Student: The target is an SMI1/KNR4 family protein from Streptomycetaceae, possibly a single domain of it. Where is the site?

Tutor: It spans helices, strands and loops, mixing acidic side chains with hydrophobic patches. All structures and binding effects here are computed and would need testing at the bench.

Student: The target sequence is: MTTEKYLSTIEALAVQPFPEVAHVDASGEGGPEHHVRVLQVSRDFWDDDEGQAWVEAEAELQACLDDLAARLTTWWGNAFVVDLGPYLSAGYEGESVPEPLDYLSQQAVSMQVWPLPDRGRWLALSIGQADKELPLILFAAVGRASALNLNMSGRS

The binder, a nanobody numbered sequentially along its chain, starts as: QVQLVETGGGLVQAGGSLRLSCAASGNIFRLRSMGWYRQAPGKQRELVAAIFRNGATLYADSVQGRFTISRDNAKNAVYLQMNSLTPEDTAVYFCNANPLLIWLEPEEYAYWGQGTQVTVSS

Predicted complex (target, then binder):
Amino acid sequence: MTTEKYLSTIEALAVQPFPEVAHVDASGEGGPEHHVRVLQVSRDFWDDDEGQAWVEAEAELQACLDDLAARLTTWWGNAFVVDLGPYLSAGYEGESVPEPLDYLSQQAVSMQVWPLPDRGRWLALSIGQADKELPLILFAAVGRASALNLNMSGRS
Amino acid sequence: QVQLVETGGGLVQAGGSLRLSCAASGNIFRLRSMGWYRQAPGKQRELVAAIFRNGATLYADSVQGRFTISRDNAKNAVYLQMNSLTPEDTAVYFCNANPLLIWLEPEEYAYWGQGTQVTVSS
Repeated sequence: MTTEKYLSTIEALAVQPFPEVAHVDASGEGGPEHHVRVLQVSRDFWDDDEGQAWVEAEAELQACLDDLAARLTTWWGNAFVVDLGPYLSAGYEGESVPEPLDYLSQQAVSMQVWPLPDRGRWLALSIGQADKELPLILFAAVGRASALNLNMSGRS
Repeated sequence: QVQLVETGGGLVQAGGSLRLSCAASGNIFRLRSMGWYRQAPGKQRELVAAIFRNGATLYADSVQGRFTISRDNAKNAVYLQMNSLTPEDTAVYFCNANPLLIWLEPEEYAYWGQGTQVTVSS
């Protein structure tokens, strides 16, 4: 079952040590303060003149995200939603944006976040797209609590 | 659409140096990385170096310590400084930009330049 494979990946990612240097491989990237993992990739949309394939692909990824989110909520409690727009704007204005927020804000508008306070971390799920013709991507990301600049009351 | 323009290739003696440049234009805001691949006659195209938006770099083992990739954010350009060149470095060098570098097939969804020939004579 595809959901169980993704859940296993997410569970491992949540506890995986942050590497000392930035890296990229076939399924993701990471660095001293983050991990990003690609869970699922849609088809591309080069020949999608009416947008129907996009709508179908988005619905499929959203259904997968919803299933994962329900399961993560049973593990880790309620998520909260982070609007990535402010991080995109800050980067555009030349401000420093910590990873993984710099990466995620360029591809997605929001993310669902589960705090992992025992580890000083959080895990997020989101759907992003690098350009309108390119595939949609379901991401999992892990960051340090400080990276979100959280109101740390109940979110760290 | 992203357009990549490479310059700086040519003929150089073994032990010499060469600097490649690649300028990007178009919808470049969503690029995660830029870099260089090369293809020697009869071989598959291989990664040489990449630089990511956050400054992280990757190098092929064969060029580590001899080549340096760098970026000029104001010009949206990347550079490859190639030192201590050998005839084995002879290849067509392609600039690459990748919005989606974190999955299996970067060549499928990357933007590519036309390539520039580097020839190292003994």

Each candidate alters the template, the best binder so far. What does E108K in CDR3 do?

Tutor: E108 has no dependable contacts, since the starting binder's pose is uncertain. With the replacement, predicted binding is stronger. K108 forms a salt bridge with target D44, plausibly turning repulsion into attraction. This becomes the template.

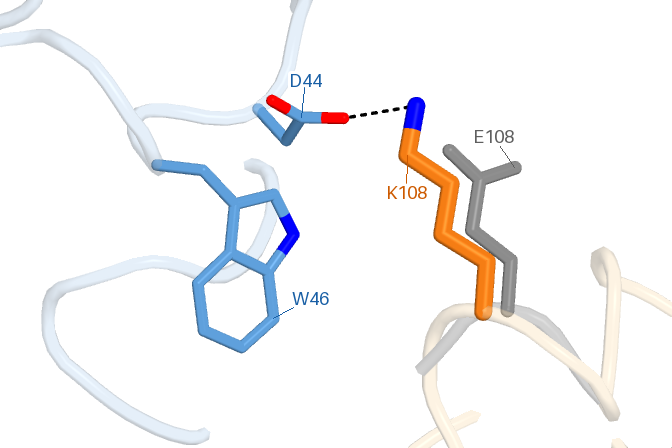
E108K near target D44 and W46, with the old side chain gray, the new one orange and target residues blue. Dashes in these pictures mark polar contacts in a single prediction; some don't hold up in repeat predictions, and the text doesn't count them.

Student: What about R30Y+Y109H?

Tutor: R30 in CDR1 hydrogen-bonds to the backbone of target Q106. Y109 in CDR3 hydrogen-bonds to target D44 and rests against D44, L134 and P135. Predicted affinity decreases sharply, and no reliable pose remains. Either loss could be responsible. The template stays.

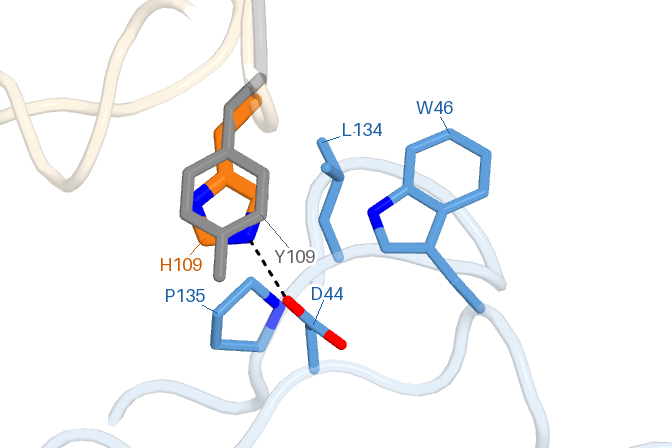
Y109H near target D44, L134 and P135.

Student: And L101I+W103V+Y109R, all in CDR3?

Tutor: L101 grazes target G28 and V38, W103 lies against target V24, D25 and A26, and Y109 holds the same patch. The predicted effect is strongly negative, with no dependable pose, so these are dropped. Removing two aromatic rings may cost too much packing.

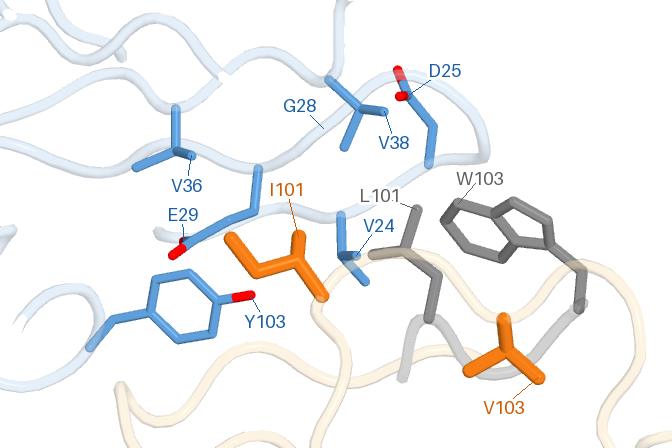
L101I+W103V near target V24, D25, G28 and V38.

Student: How does L31Y in CDR1 fare?

Tutor: L31 only brushes target Q106. Predicted binding is weaker, so leucine stays. Y31 packs against Q106, but the pose shifts. Binder R53 gains a salt bridge to target E99, while binder F29, R30 and R32 lose contacts with target Y92, Q106 and E29, respectively. The trade seems unfavorable.

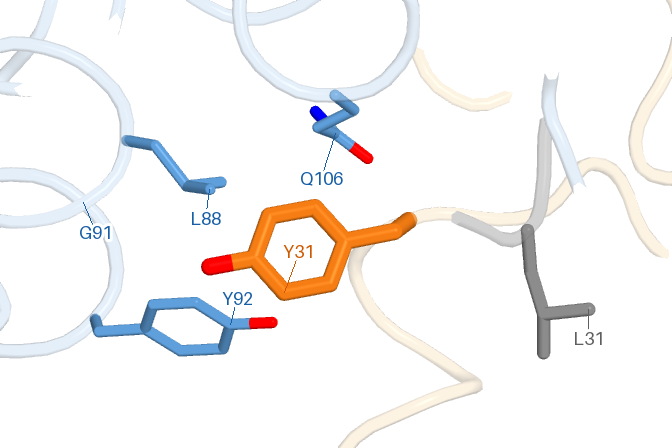
L31Y near target Y92 and Q106.

Student: What happens with N54V in CDR2?

Tutor: N54 hydrogen-bonds to the backbone of target H23. Predicted affinity increases, and the template takes the replacement. V54 sits against target A22, E29 and E99, suggesting that compact nonpolar packing is worth more here than that hydrogen bond.

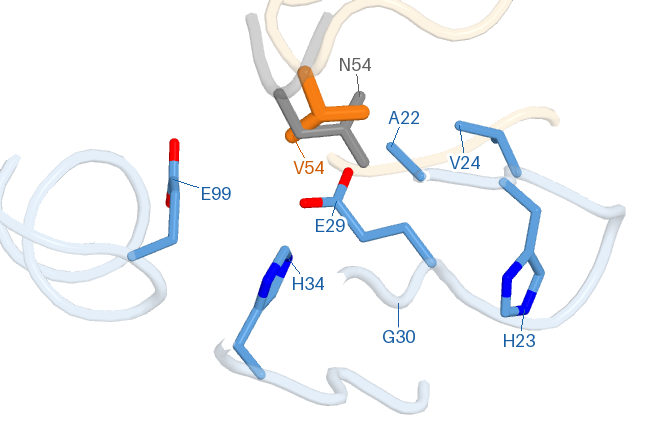
N54V near target A22, H23, E29 and E99.

Student: And L100M in CDR3?

Tutor: L100 leans on target L134. The replacement is predicted to be harmless, with no real gain, and is not kept. Methionine, also hydrophobic, covers the same residue. Binder W103 gains a backbone hydrogen bond with target D25, while binder P99 loses touch with L134.

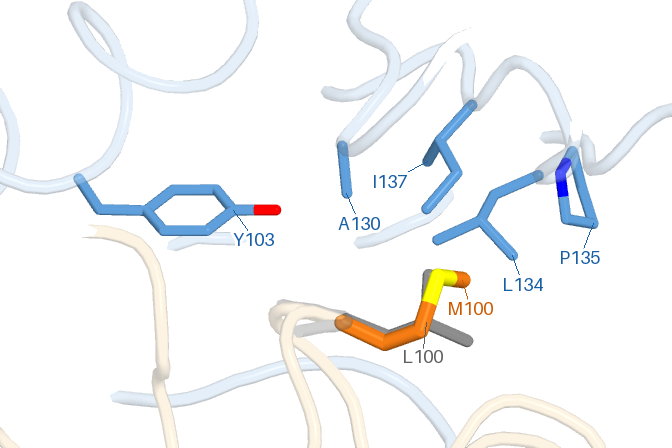
L100M near target L134, P135 and I137.

Student: What about R32Y+L58K+L100M?

Tutor: R32 in CDR1 forms salt bridges with target E29 and E99 and packs against target Y103. L58 in CDR2 has no lasting contact, and L100 touches target L134. Predicted binding is stronger, and all three enter the template.

The pose shifts. M100 spreads over target L134, P135 and I137, with a backbone hydrogen bond to Y103, and binder R30 pairs with target D102. Neither Y32 nor K58 holds a steady contact. Since L100M alone changes little, the gain probably needs at least one of the others.

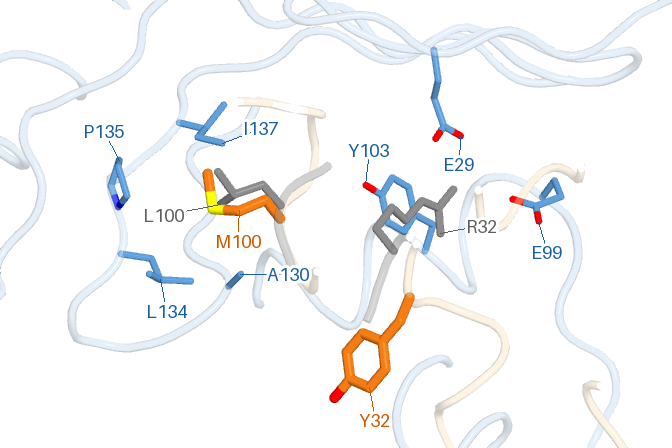
L100M and R32Y near target E29, E99, Y103 and L134.

Student: How about F52M+P99V+Y111D?

Tutor: F52 in CDR2 rests on target V24. In CDR3, P99 touches target A130 and makes a backbone hydrogen bond to Q107, while Y111 hydrogen-bonds to target D131. The set is predicted to be very harmful and is discarded. M52 and V99 keep the V24 and Q107 contacts, but D111 has no steady partner. Repulsion from target D131 may contribute.

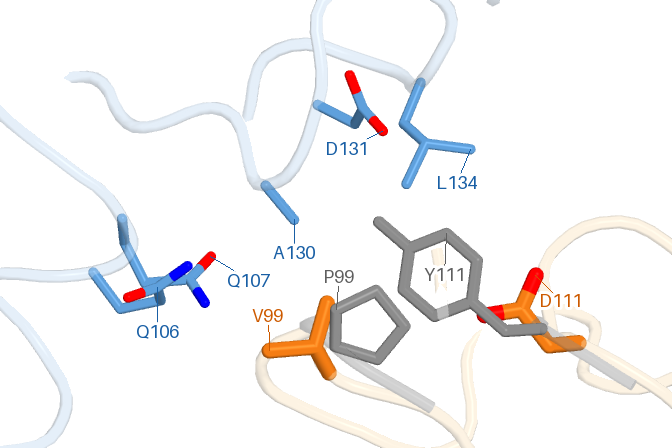
P99V+Y111D near target Q107, A130 and D131.

Student: What does R30K+P99D+Y109S do?

Tutor: R30 touches target G91 and pairs with D102, P99 meets target Q107 and A130, and Y109 covers target D44, L134 and P135. Predicted affinity decreases steeply, leaving the pose uncertain and the template unchanged. Losing the ring and adding a negative charge near an acidic surface are both plausible causes.

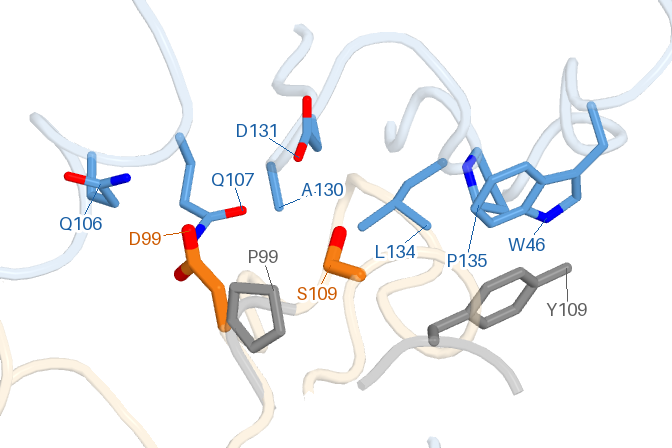
Y109S and P99D near target Q107, A130, L134 and P135.

Student: And V54R+I102L?

Tutor: V54 touches target A22, and I102 in CDR3 packs against target A26, V38 and I137. Predicted binding is much weaker, so neither is kept. R54 forms a salt bridge with target E99, and L102 meets target S27 and V38. However, the pose moves, and binder P99, M100 and L101 lose backbone hydrogen bonds to target Q107 or Y103, which may outweigh the new bridge.

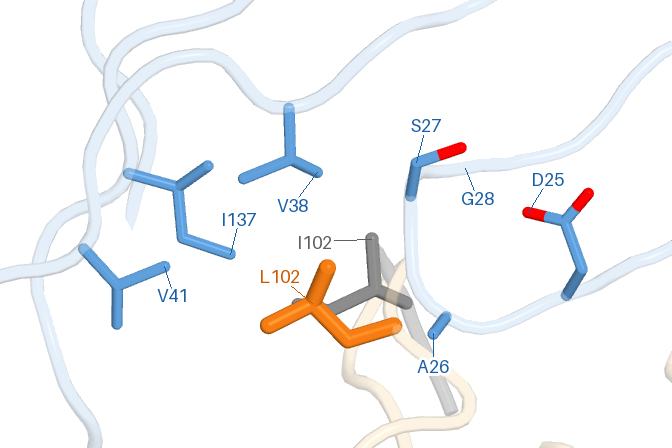
I102L near target A26, S27, V38 and I137.

Student: What about I28Y+Y109G?

Tutor: I28 in CDR1 touches target Q106, and Y109 still covers target D44, L134 and P135. The predicted effect is negative, and the template stands. Y28 extends onto target L88 and Y92, but G109 loses D44 and only skims the other two. The added CDR1 packing apparently cannot make up for that.

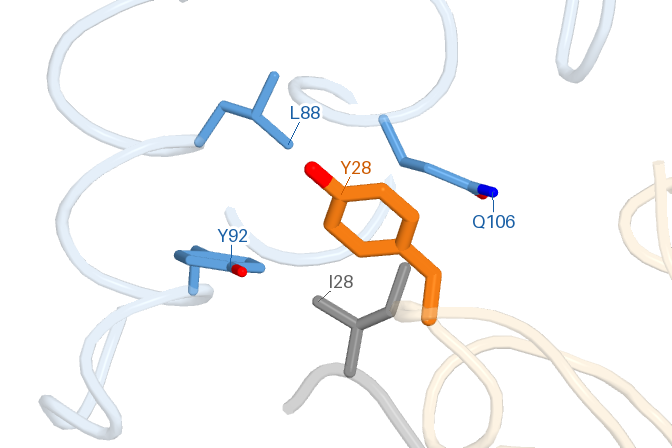
I28Y near target L88, Y92 and Q106.

Student: How does L31F fare?

Tutor: L31 now lies against target D102 and Q106. Predicted affinity is about the same, so the template is unchanged. F31 adds target Y103, but binder N27 and I28 lose their contacts with target Y92 and Q106, perhaps cancelling the gain.

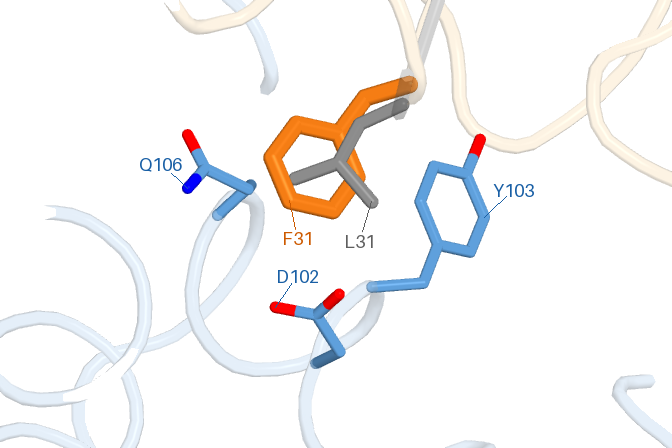
L31F near target D102, Y103 and Q106.

Student: And L31F+L101G?

Tutor: L31 has those same partners. L101 packs against target V36, Y103, Q107, I137 and F139, with backbone hydrogen bonds to Y103 and Q107. The pair is predicted to be helpful and joins the template.

F31 keeps both partners, while G101 merely grazes target V24. Elsewhere, binder R53 gains a salt bridge to target D102, and binder K58 hydrogen-bonds to the backbone of V24. As L31F alone is neutral, glycine probably drives the gain, at least alongside F31. Less bulk and more flexibility may let the loops settle better.

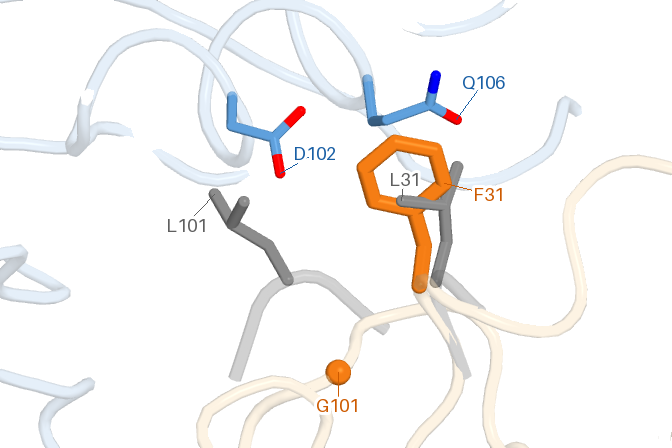
The L31F+L101G candidate near target D102 and Q106.

Student: What does Y109L do?

Tutor: Y109 packs against target D44, L134 and P135. Predicted binding is far weaker, and tyrosine stays. L109 retains only P135, while binder R53 loses target D102 and binder W103 loses target D25. This lone replacement suggests that hydrophobicity is not enough and the broad tyrosine ring matters, consistent with every other candidate altered here.

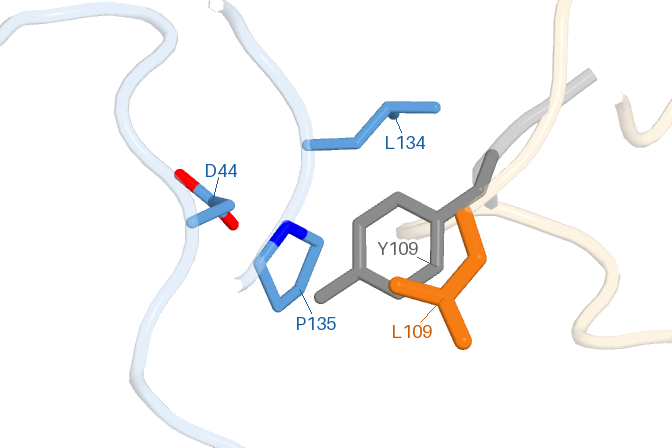
Y109L near target D44, L134 and P135.

Student: And I102L by itself?

Tutor: I102 now touches target V24 and G28. The predicted effect is neutral, so it is not adopted. L102 meets target G28, E29 and Y103. Binder Y109 regains its hydrogen bond to target D44, while binder W103 loses backbone bonds to target D25 and A26, possibly an even exchange.

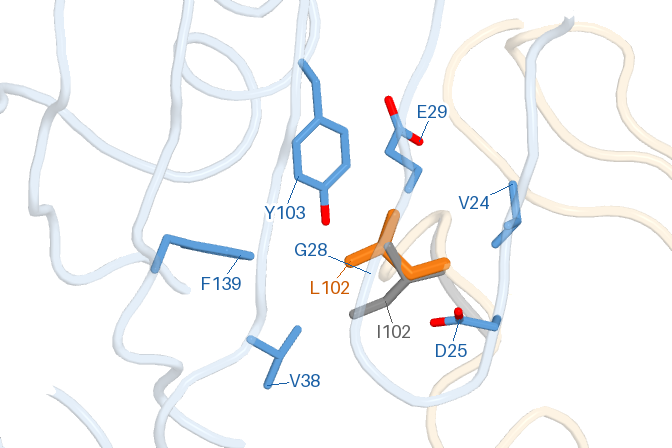
I102L near target V24, G28, E29 and Y103.

Student: What about V54N+G101L+I102L?

Tutor: V54 rests on target A22, G101 grazes target V24, and I102 touches V24 and G28. Predicted affinity decreases greatly, and the template holds. N54 hydrogen-bonds to target E29, L101 returns to the target patch around V36 and F139, and L102 moves to target A26 and V38. Yet binder R53 and K58 lose their bonds to target D102 and V24, which may matter more.

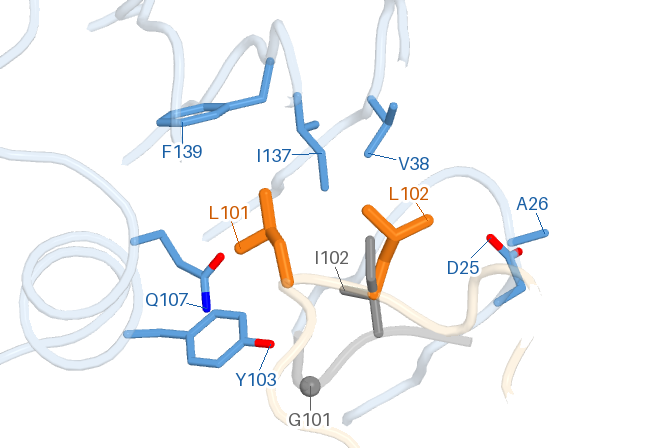
G101L+I102L near target A26, V38, Y103 and F139.

Student: And V54N+G101L?

Tutor: Again the old residues touch target A22 and V24. The pair is predicted to be harmful and is left out. N54 bonds to the backbone of target H23 and L101 meets target V36 and Y103, but those same R53 and K58 bonds disappear. The drop is milder than with I102L included, hinting that L102 is tolerated only in some surroundings.

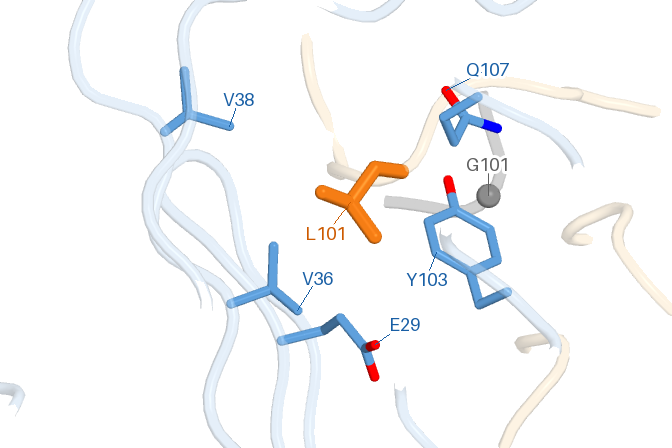
G101L near target V36, Y103 and Q107.

Student: Which design is best overall?

Tutor: The template carrying L31F+R32Y+N54V+L58K+L100M+L101G+E108K. Its predicted binding is far stronger than the starting binder's, and its modelled interface is confident. Its sequence is: QVQLVETGGGLVQAGGSLRLSCAASGNIFRFYSMGWYRQAPGKQRELVAAIFRVGATKYADSVQGRFTISRDNAKNAVYLQMNSLTPEDTAVYFCNANPMGIWLEPEKYAYWGQGTQVTVSS

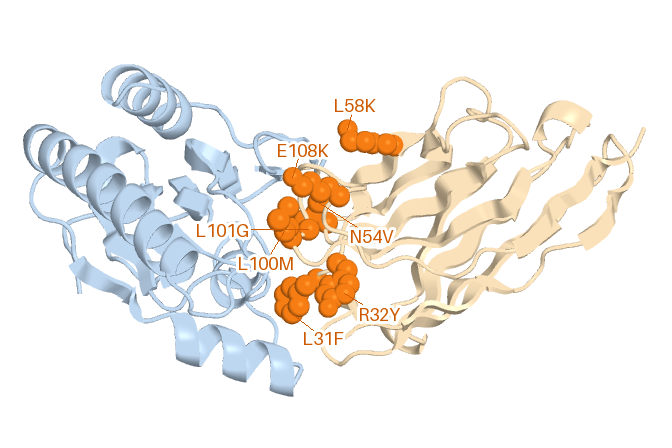
The final complex, with the target pale blue, the binder pale orange and side chains that differ from the start as orange spheres.

Student: So what does this target want from a binder?

Tutor: The predictions favor positive charges facing its acidic residues: binder K108 at target D44, R30 at target D102, and R53 at target E29, E99 and D102. Of these, only K108 has a gain isolated by a single replacement.

They also favor tyrosine at binder 109, over target D44, L134 and P135, and a compact nonpolar residue at binder 54, against target A22. Binder 100 suits a hydrophobic side chain on target L134, and glycine seems preferable at binder 101.

With less direct evidence, they favor keeping binder F52 and I102 on target V24, W103 along the backbone of target D25 and A26, and Y111 bonded to target D131.

They argue against replacing binder Y109, placing tyrosine at binder 31 and, more tentatively, adding acidic side chains to CDR3. Extra local contacts are also a poor bargain when they cost the neighboring loops their hold.